# Fitting a nanobody to a radical SAM protein

This site posed a mixed chemical problem: a binder had to cover exposed hydrophobic side chains while satisfying the polar groups and loop backbone around them. The target was a radical SAM superfamily protein from Gammaproteobacteria.

Target sequence: MIPARITEALVERFARSTLQILLVNHINHANEVDETFRQAMAKLRRVGVTLLNQSVLLRGVNDNAQTLANLSNALFDAGVMPYYLHVLDKVQGAAHFMVSDDEARQIMRELLTLVSGYLVPKLAREIGGEPSKTPLDLQLRQQ

Starting nanobody: DVQLQASGGGSVQAGGSLRLSCVASQNIFSRSLSGWYRQVPGSQRERVALIYGTRIYYAGSVEGRFTISRDNAKNSIYLQMNNLKPEDSAVYYCRAIMVRSYWGQGTQVTVSS

The predicted pose of the binder on its target:
Amino acid sequence: MIPARITEALVERFARSTLQILLVNHINHANEVDETFRQAMAKLRRVGVTLLNQSVLLRGVNDNAQTLANLSNALFDAGVMPYYLHVLDKVQGAAHFMVSDDEARQIMRELLTLVSGYLVPKLAREIGGEPSKTPLDLQLRQQ
Amino acid sequence: DVQLQASGGGSVQAGGSLRLSCVASQNIFSRSLSGWYRQVPGSQRERVALIYGTRIYYAGSVEGRFTISRDNAKNSIYLQMNNLKPEDSAVYYCRAIMVRSYWGQGTQVTVSS
Repeated sequence: MIPARITEALVERFARSTLQILLVNHINHANEVDETFRQAMAKLRRVGVTLLNQSVLLRGVNDNAQTLANLSNALFDAGVMPYYLHVLDKVQGAAHFMVSDDEARQIMRELLTLVSGYLVPKLAREIGGEPSKTPLDLQLRQQ
Repeated sequence: DVQLQASGGGSVQAGGSLRLSCVASQNIFSRSLSGWYRQVPGSQRERVALIYGTRIYYAGSVEGRFTISRDNAKNSIYLQMNNLKPEDSAVYYCRAIMVRSYWGQGTQVTVSS
């Protein structure tokens, strides 16, 4: 669901629901967490919606630990928890946008030193045709 | 869910132009890695052009001839294809990668000598 489409009618419908509602955002960089987004998330928080975020790891956008830490902190301040960080494969991203698995692991190892563990997203790849995402092991004991 | 509809294919003489369009059922292109792929029967799909924010990638075989663009108000991306060659003949697919991939159904481009 795109945050710019959060209307008062939608919020009222969620407020009347007896089910636990979860909304997953798609924010890749802290500069996307603007006042409009924060206000939309605040409306949802007031009615008990659980707020998560998924991102795509993109070269030249968020391919370093400090940028990802800034994103996690901005999301948390808006009441949104990081969920998955997806790694593109060779077919999806071309060298211009792709971050290799080894680079991604290194970025995540560094991110673990910059934010609390609950603010570190799960590094994963979506494999076409599979029912679930494939986690990538960070290989913390290998250096 | 998100649906992508590709259109604008057709037959054209070598040296001609075509403009492909891909319309999304909701605003997805402003936040996704998006673009165009093409496939010739018996081959794997190849990347033609990708766009994210202001950053654009072109395959070497099309650079200078093709231009990708995005119109967020229309939930659309486009591929302007100029100076077409017979080797550009393929089915062209649009794609949006946000967390999962969304594909259009494809549009045929046929370039005659």

Numbering ran sequentially along each chain, without an antibody scheme. At the start, the binder's CDR2 loop covered target L58, V61 and the helical H96 and F97. CDR1 reached target I2, E32 and F97, CDR3 lay against target H26 and H86, and the framework met the target loop around Q92.

Each trial mutated the working design, the best binder so far. All structures and outcomes came from computational prediction of the interface, and none was measured.

## 1. L50->Q

Binder L50, in CDR2, rested against target F97. The mutation compromised predicted affinity and was dropped. Glutamine still reached F97, but its polar amide probably suited the aromatic ring less well than leucine had.

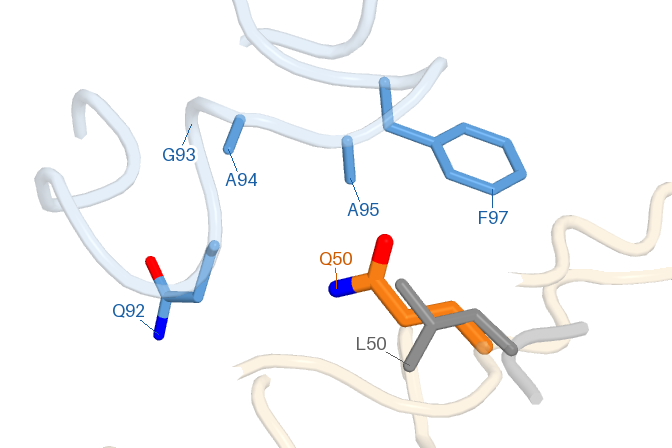
L50->Q near target A94 and F97, with the old side chain gray, the new one orange and target residues blue. Throughout, dashed lines are the polar contacts of just the one model drawn; the description keeps to bonds found in a majority of the models.

## 2. R55->Y + V99->R

Binder R55, in CDR2, hydrogen-bonded to the backbone of target R59 and H96 and touched F97, while V99, in CDR3, met target H26, Q54 and H86. The variant showed a large loss in predicted affinity and could not be placed reliably on the target. Tyrosine may have failed to reproduce arginine's backbone bonds, but either mutation could have been responsible.

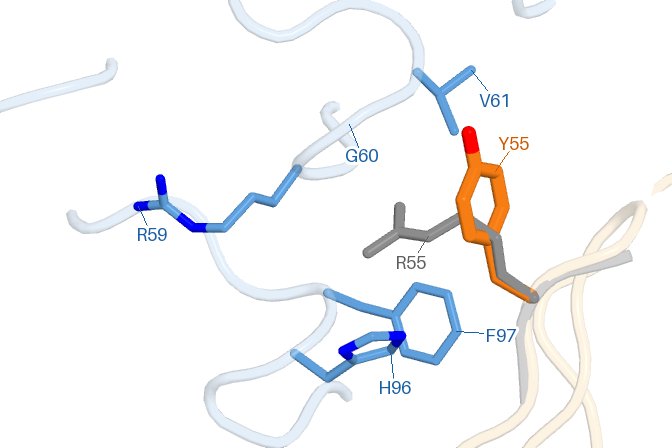
R55->Y laid onto the working design's pose, near target R59, H96 and F97.

## 3. R55->Y + R95->L

The same R55 replacement accompanied a mutation of CDR3's R95, which lay against target Q92. In this binder, the pair sharply reduced predicted binding, and no dependable pose emerged. Suspicion fell on the shared R55->Y, although it was never tried alone.

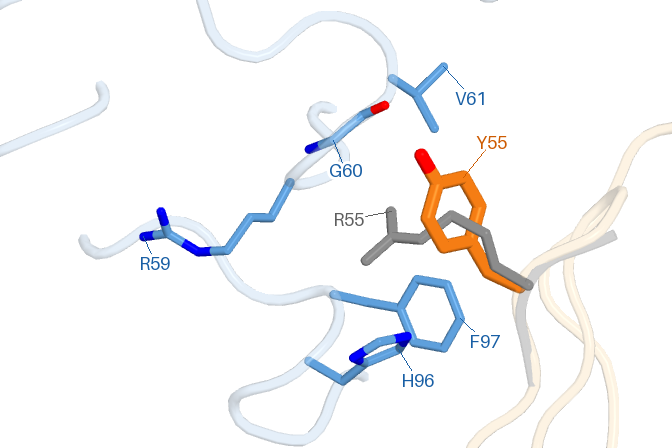
R55->Y from this variant, overlaid on the working design's pose beside target R59, H96 and F97.

## 4. Y57->V

Binder Y57, in CDR2, contacted target A94 and H96. The mutation boosted predicted affinity and entered the working design.

Valine sat against target H96 and F97. Elsewhere, binder Y52 gained a hydrogen bond to target E32, while binder L50 lost touch with target F97 and binder V99 with target H26. The smaller side chain may have let CDR2 settle more favorably against the helix.

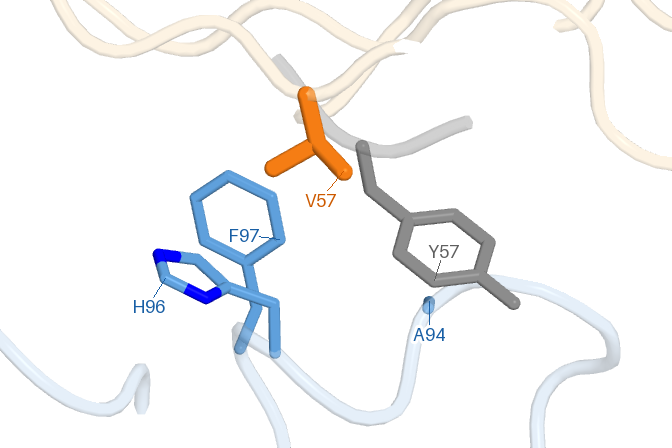
Y57->V beside target A94, H96 and F97.

## 5. S34->T + V99->L

Binder S34, in CDR1, had no consistent target contact, and V99 now touched target H86 and E126. The variant showed a gain in computed affinity, and both mutations were carried forward.

T34 likewise made no lasting contact, and L99 leaned on target H86. Binder L50 regained target F97, and binder R47 and R55 gained hydrogen bonds to target H96, the latter to its backbone. A subtle reseating seemed plausible, but neither mutation could be credited alone.

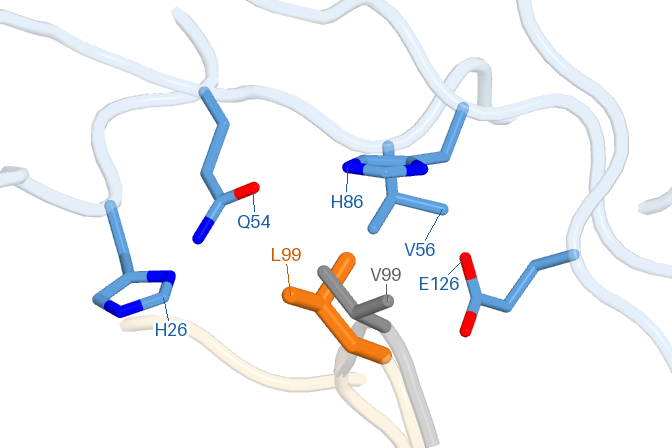
V99->L near target H26, H86 and E126.

## 6. N27->L + Y52->N

Binder N27, in CDR1, touched target I2. Y52, in CDR2, hydrogen-bonded to target N28 and E32 and nestled against N28, L58 and V61. In this binder, the pair greatly reduced modelled binding.

L27 kept the I2 contact. N52 touched target V61 and F97 and bonded to the backbone of target R59, while binder R55 lost that bond and sat near R59's like charge. Binder Y37 and R47 also lost contacts. Removing tyrosine's ring and hydroxyl was the likelier cause.

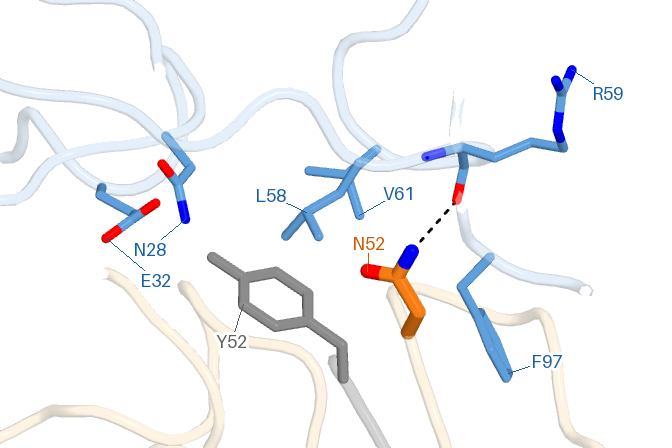
Y52->N among target N28, E32, L58, R59 and V61.

## 7. N27->S + L99->P

Binder N27 lay against target I2, and binder L99 against target H86. The mutations severely compromised predicted affinity.

S27 had no stable partner, while P99 touched target V56, H86 and E126. Hydrogen bonds from binder R47 to target H96 and binder R95 to the target Q92 backbone disappeared. Proline may have strained CDR3, though losing I2 could also have mattered.

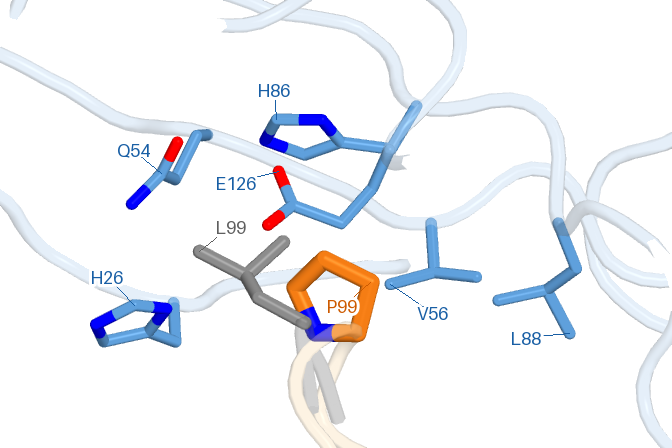
L99->P near target V56, H86 and E126.

## 8. L50->V

Binder L50 now contacted both target A94 and F97. The variant showed a large loss in computed affinity, and its position on the target was uncertain. Hydrophobicity alone was apparently insufficient, perhaps because the shorter, beta-branched valine lacked leucine's reach.

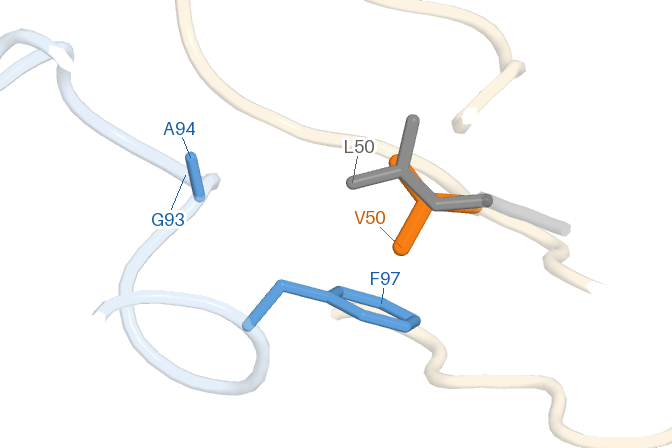
L50->V beside target G93, A94 and F97.

## 9. Y52->R + R95->N

Binder Y52 bridged target N28 and E32 beside L58 and V61, and binder R95 bonded to the target Q92 backbone. Together, the mutations sharply reduced predicted binding and left no credible pose. Arginine probably fitted the tyrosine site poorly, and asparagine may have fallen short of Q92, but the effects were inseparable.

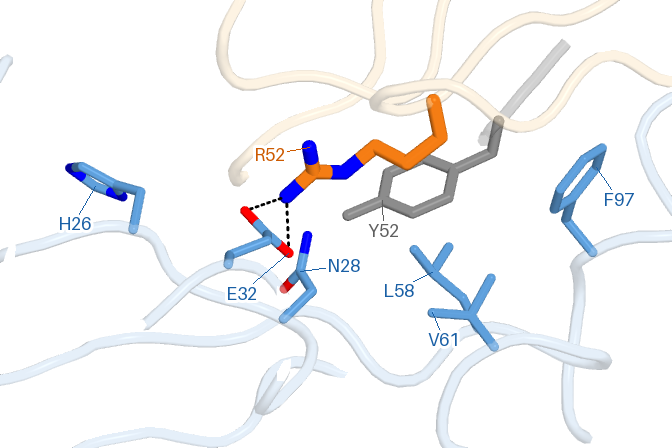
Y52->R near target N28, E32, L58 and V61.

## 10. L33->V

Binder L33, in CDR1, rested on target F97. The mutation severely compromised predicted affinity. Yet valine kept F97 and added target L58, and binder Y52 also reached F97. These contacts did not explain the loss.

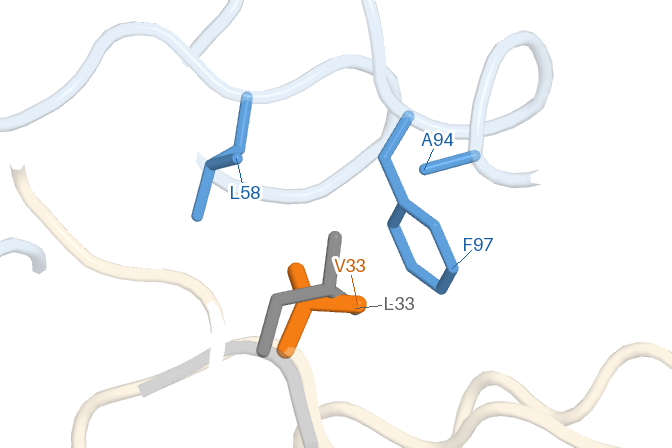
L33->V beside target L58, A94 and F97.

## 11. L33->I + L99->F

Binder L33 and L99 touched target F97 and H86, respectively. The variant showed a large loss in modelled affinity.

I33 added target L58 and F99 added target H26. Other packing contacts appeared too, but binder R45, R47 and Y52 lost hydrogen bonds to target Q92, H96 and E32, respectively. Phenylalanine's bulk may have shifted the binder, or beta branching at 33 may have hurt, as trial 10 suggested.

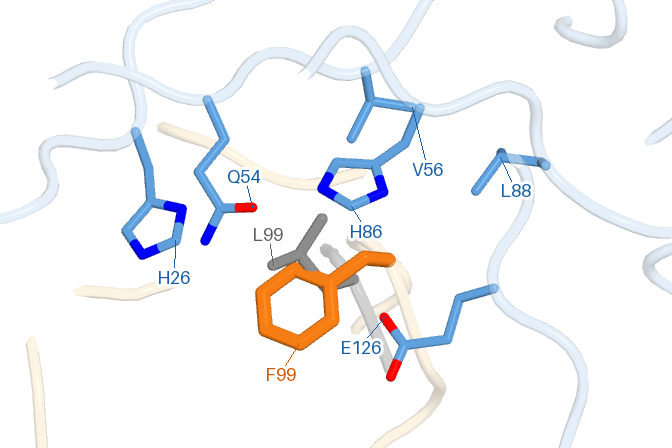
L99->F near target H26, V56 and H86.

## 12. R31->S

Binder R31, in CDR1, had begun in a salt bridge with target E32, but by now only touched target P3. In this binder, the mutation boosted predicted binding and joined the working design.

S31 hydrogen-bonded through its backbone to target N28. Shedding a long side chain whose charge no longer had a target partner may have let the loop sit closer.

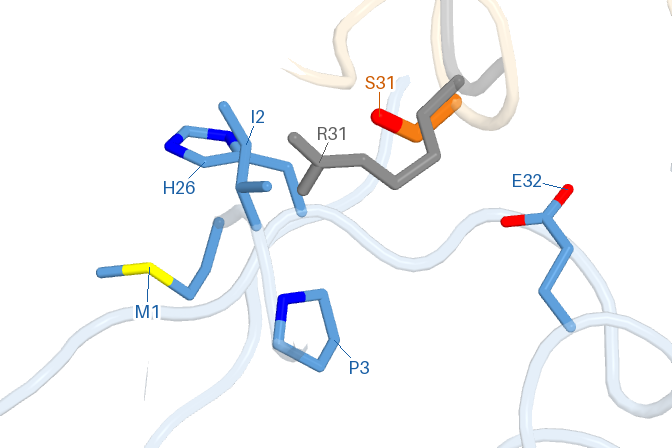
R31->S near target I2, P3, H26 and E32.

## 13. L50->I + L99->H

Binder L50 covered target A94 and F97, and binder L99 met target H86. The mutations severely compromised expected affinity, and the complex could not be modelled with confidence. Isoleucine shared the branching of the earlier valine at 50, but a polar histidine at 99 could also have contributed.

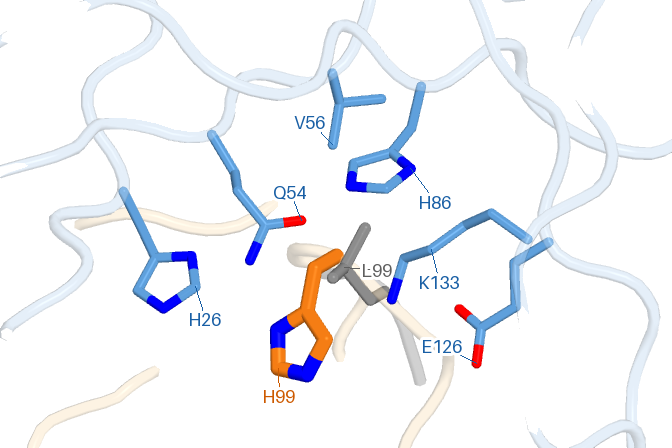
L99->H near target H26, H86 and E126.

## 14. S31->W + Y52->K

Binder S31 and Y52 both bonded to target N28, and Y52 also engaged target E32, L58 and V61. The variant showed a large loss in predicted affinity, with no well-defined placement. Tryptophan may have crowded CDR1, and lysine, though complementary to E32 in charge, lacked tyrosine's flat packing surface.

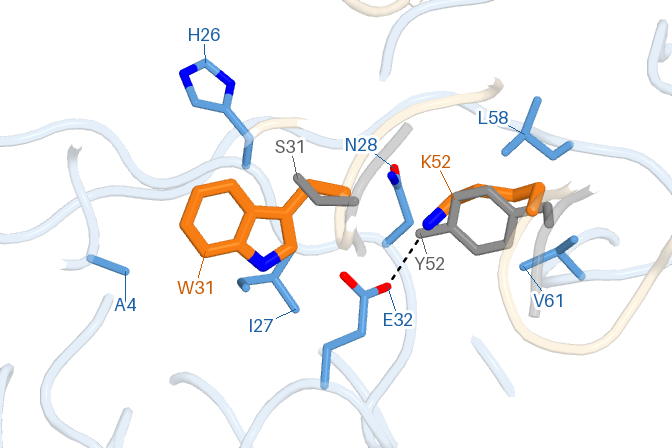
S31->W + Y52->K near target N28, E32, L58 and V61.

## 15. L50->R

Binder L50 still sat against target A94 and F97. In this binder, the mutation greatly reduced computed binding, and no trustworthy arrangement was found. A long, charged side chain was probably hard to accommodate on this nonpolar patch.

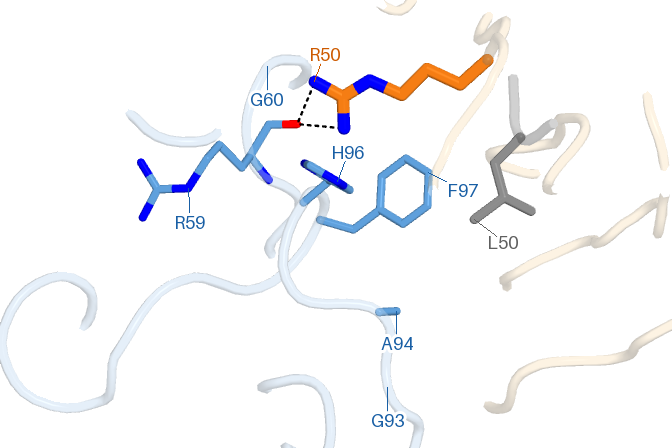
L50->R near target R59, A94, H96 and F97.

## What this target wanted from a binder

The best design came from trial 12 and carried R31->S + S34->T + Y57->V + V99->L. Its predicted binding was far better than the starting design's, and its interface was modelled with confidence.

Final nanobody: DVQLQASGGGSVQAGGSLRLSCVASQNIFSSSLTGWYRQVPGSQRERVALIYGTRIVYAGSVEGRFTISRDNAKNSIYLQMNNLKPEDSAVYYCRAIMLRSYWGQGTQVTVSS

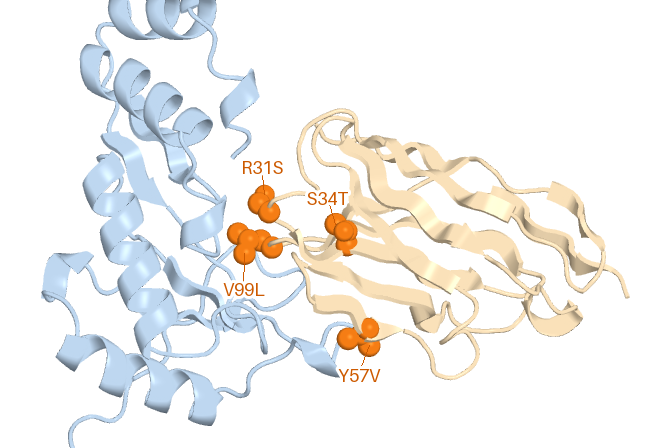
The final complex, with the target pale blue, the binder pale orange and side chains that differ from the start as orange spheres.

The predictions favored a closely fitted hydrophobic cluster around target F97, made of leucines at binder 33 and 50 and a compact valine at 57. They also favored keeping binder Y52 against target N28, E32, L58 and V61, and the arginines at 55 and 95 for bonds to target backbone, although these positions changed only in paired mutations. The binder's untested framework residues Y37, R45 and R47 held the target loop at Q92 and G93.

At binder 31, the predictions preferred a small serine to arginine. At 99, they favored a medium aliphatic leucine against target H86, with credit shared with binder T34.

They disfavored beta branching at binder 33 or 50, polarity or charge at 50, and every pair that put arginine, proline, phenylalanine or histidine at 99. Extra packing contacts alone were a poor guide to predicted affinity, as several of the poorest variants gained them.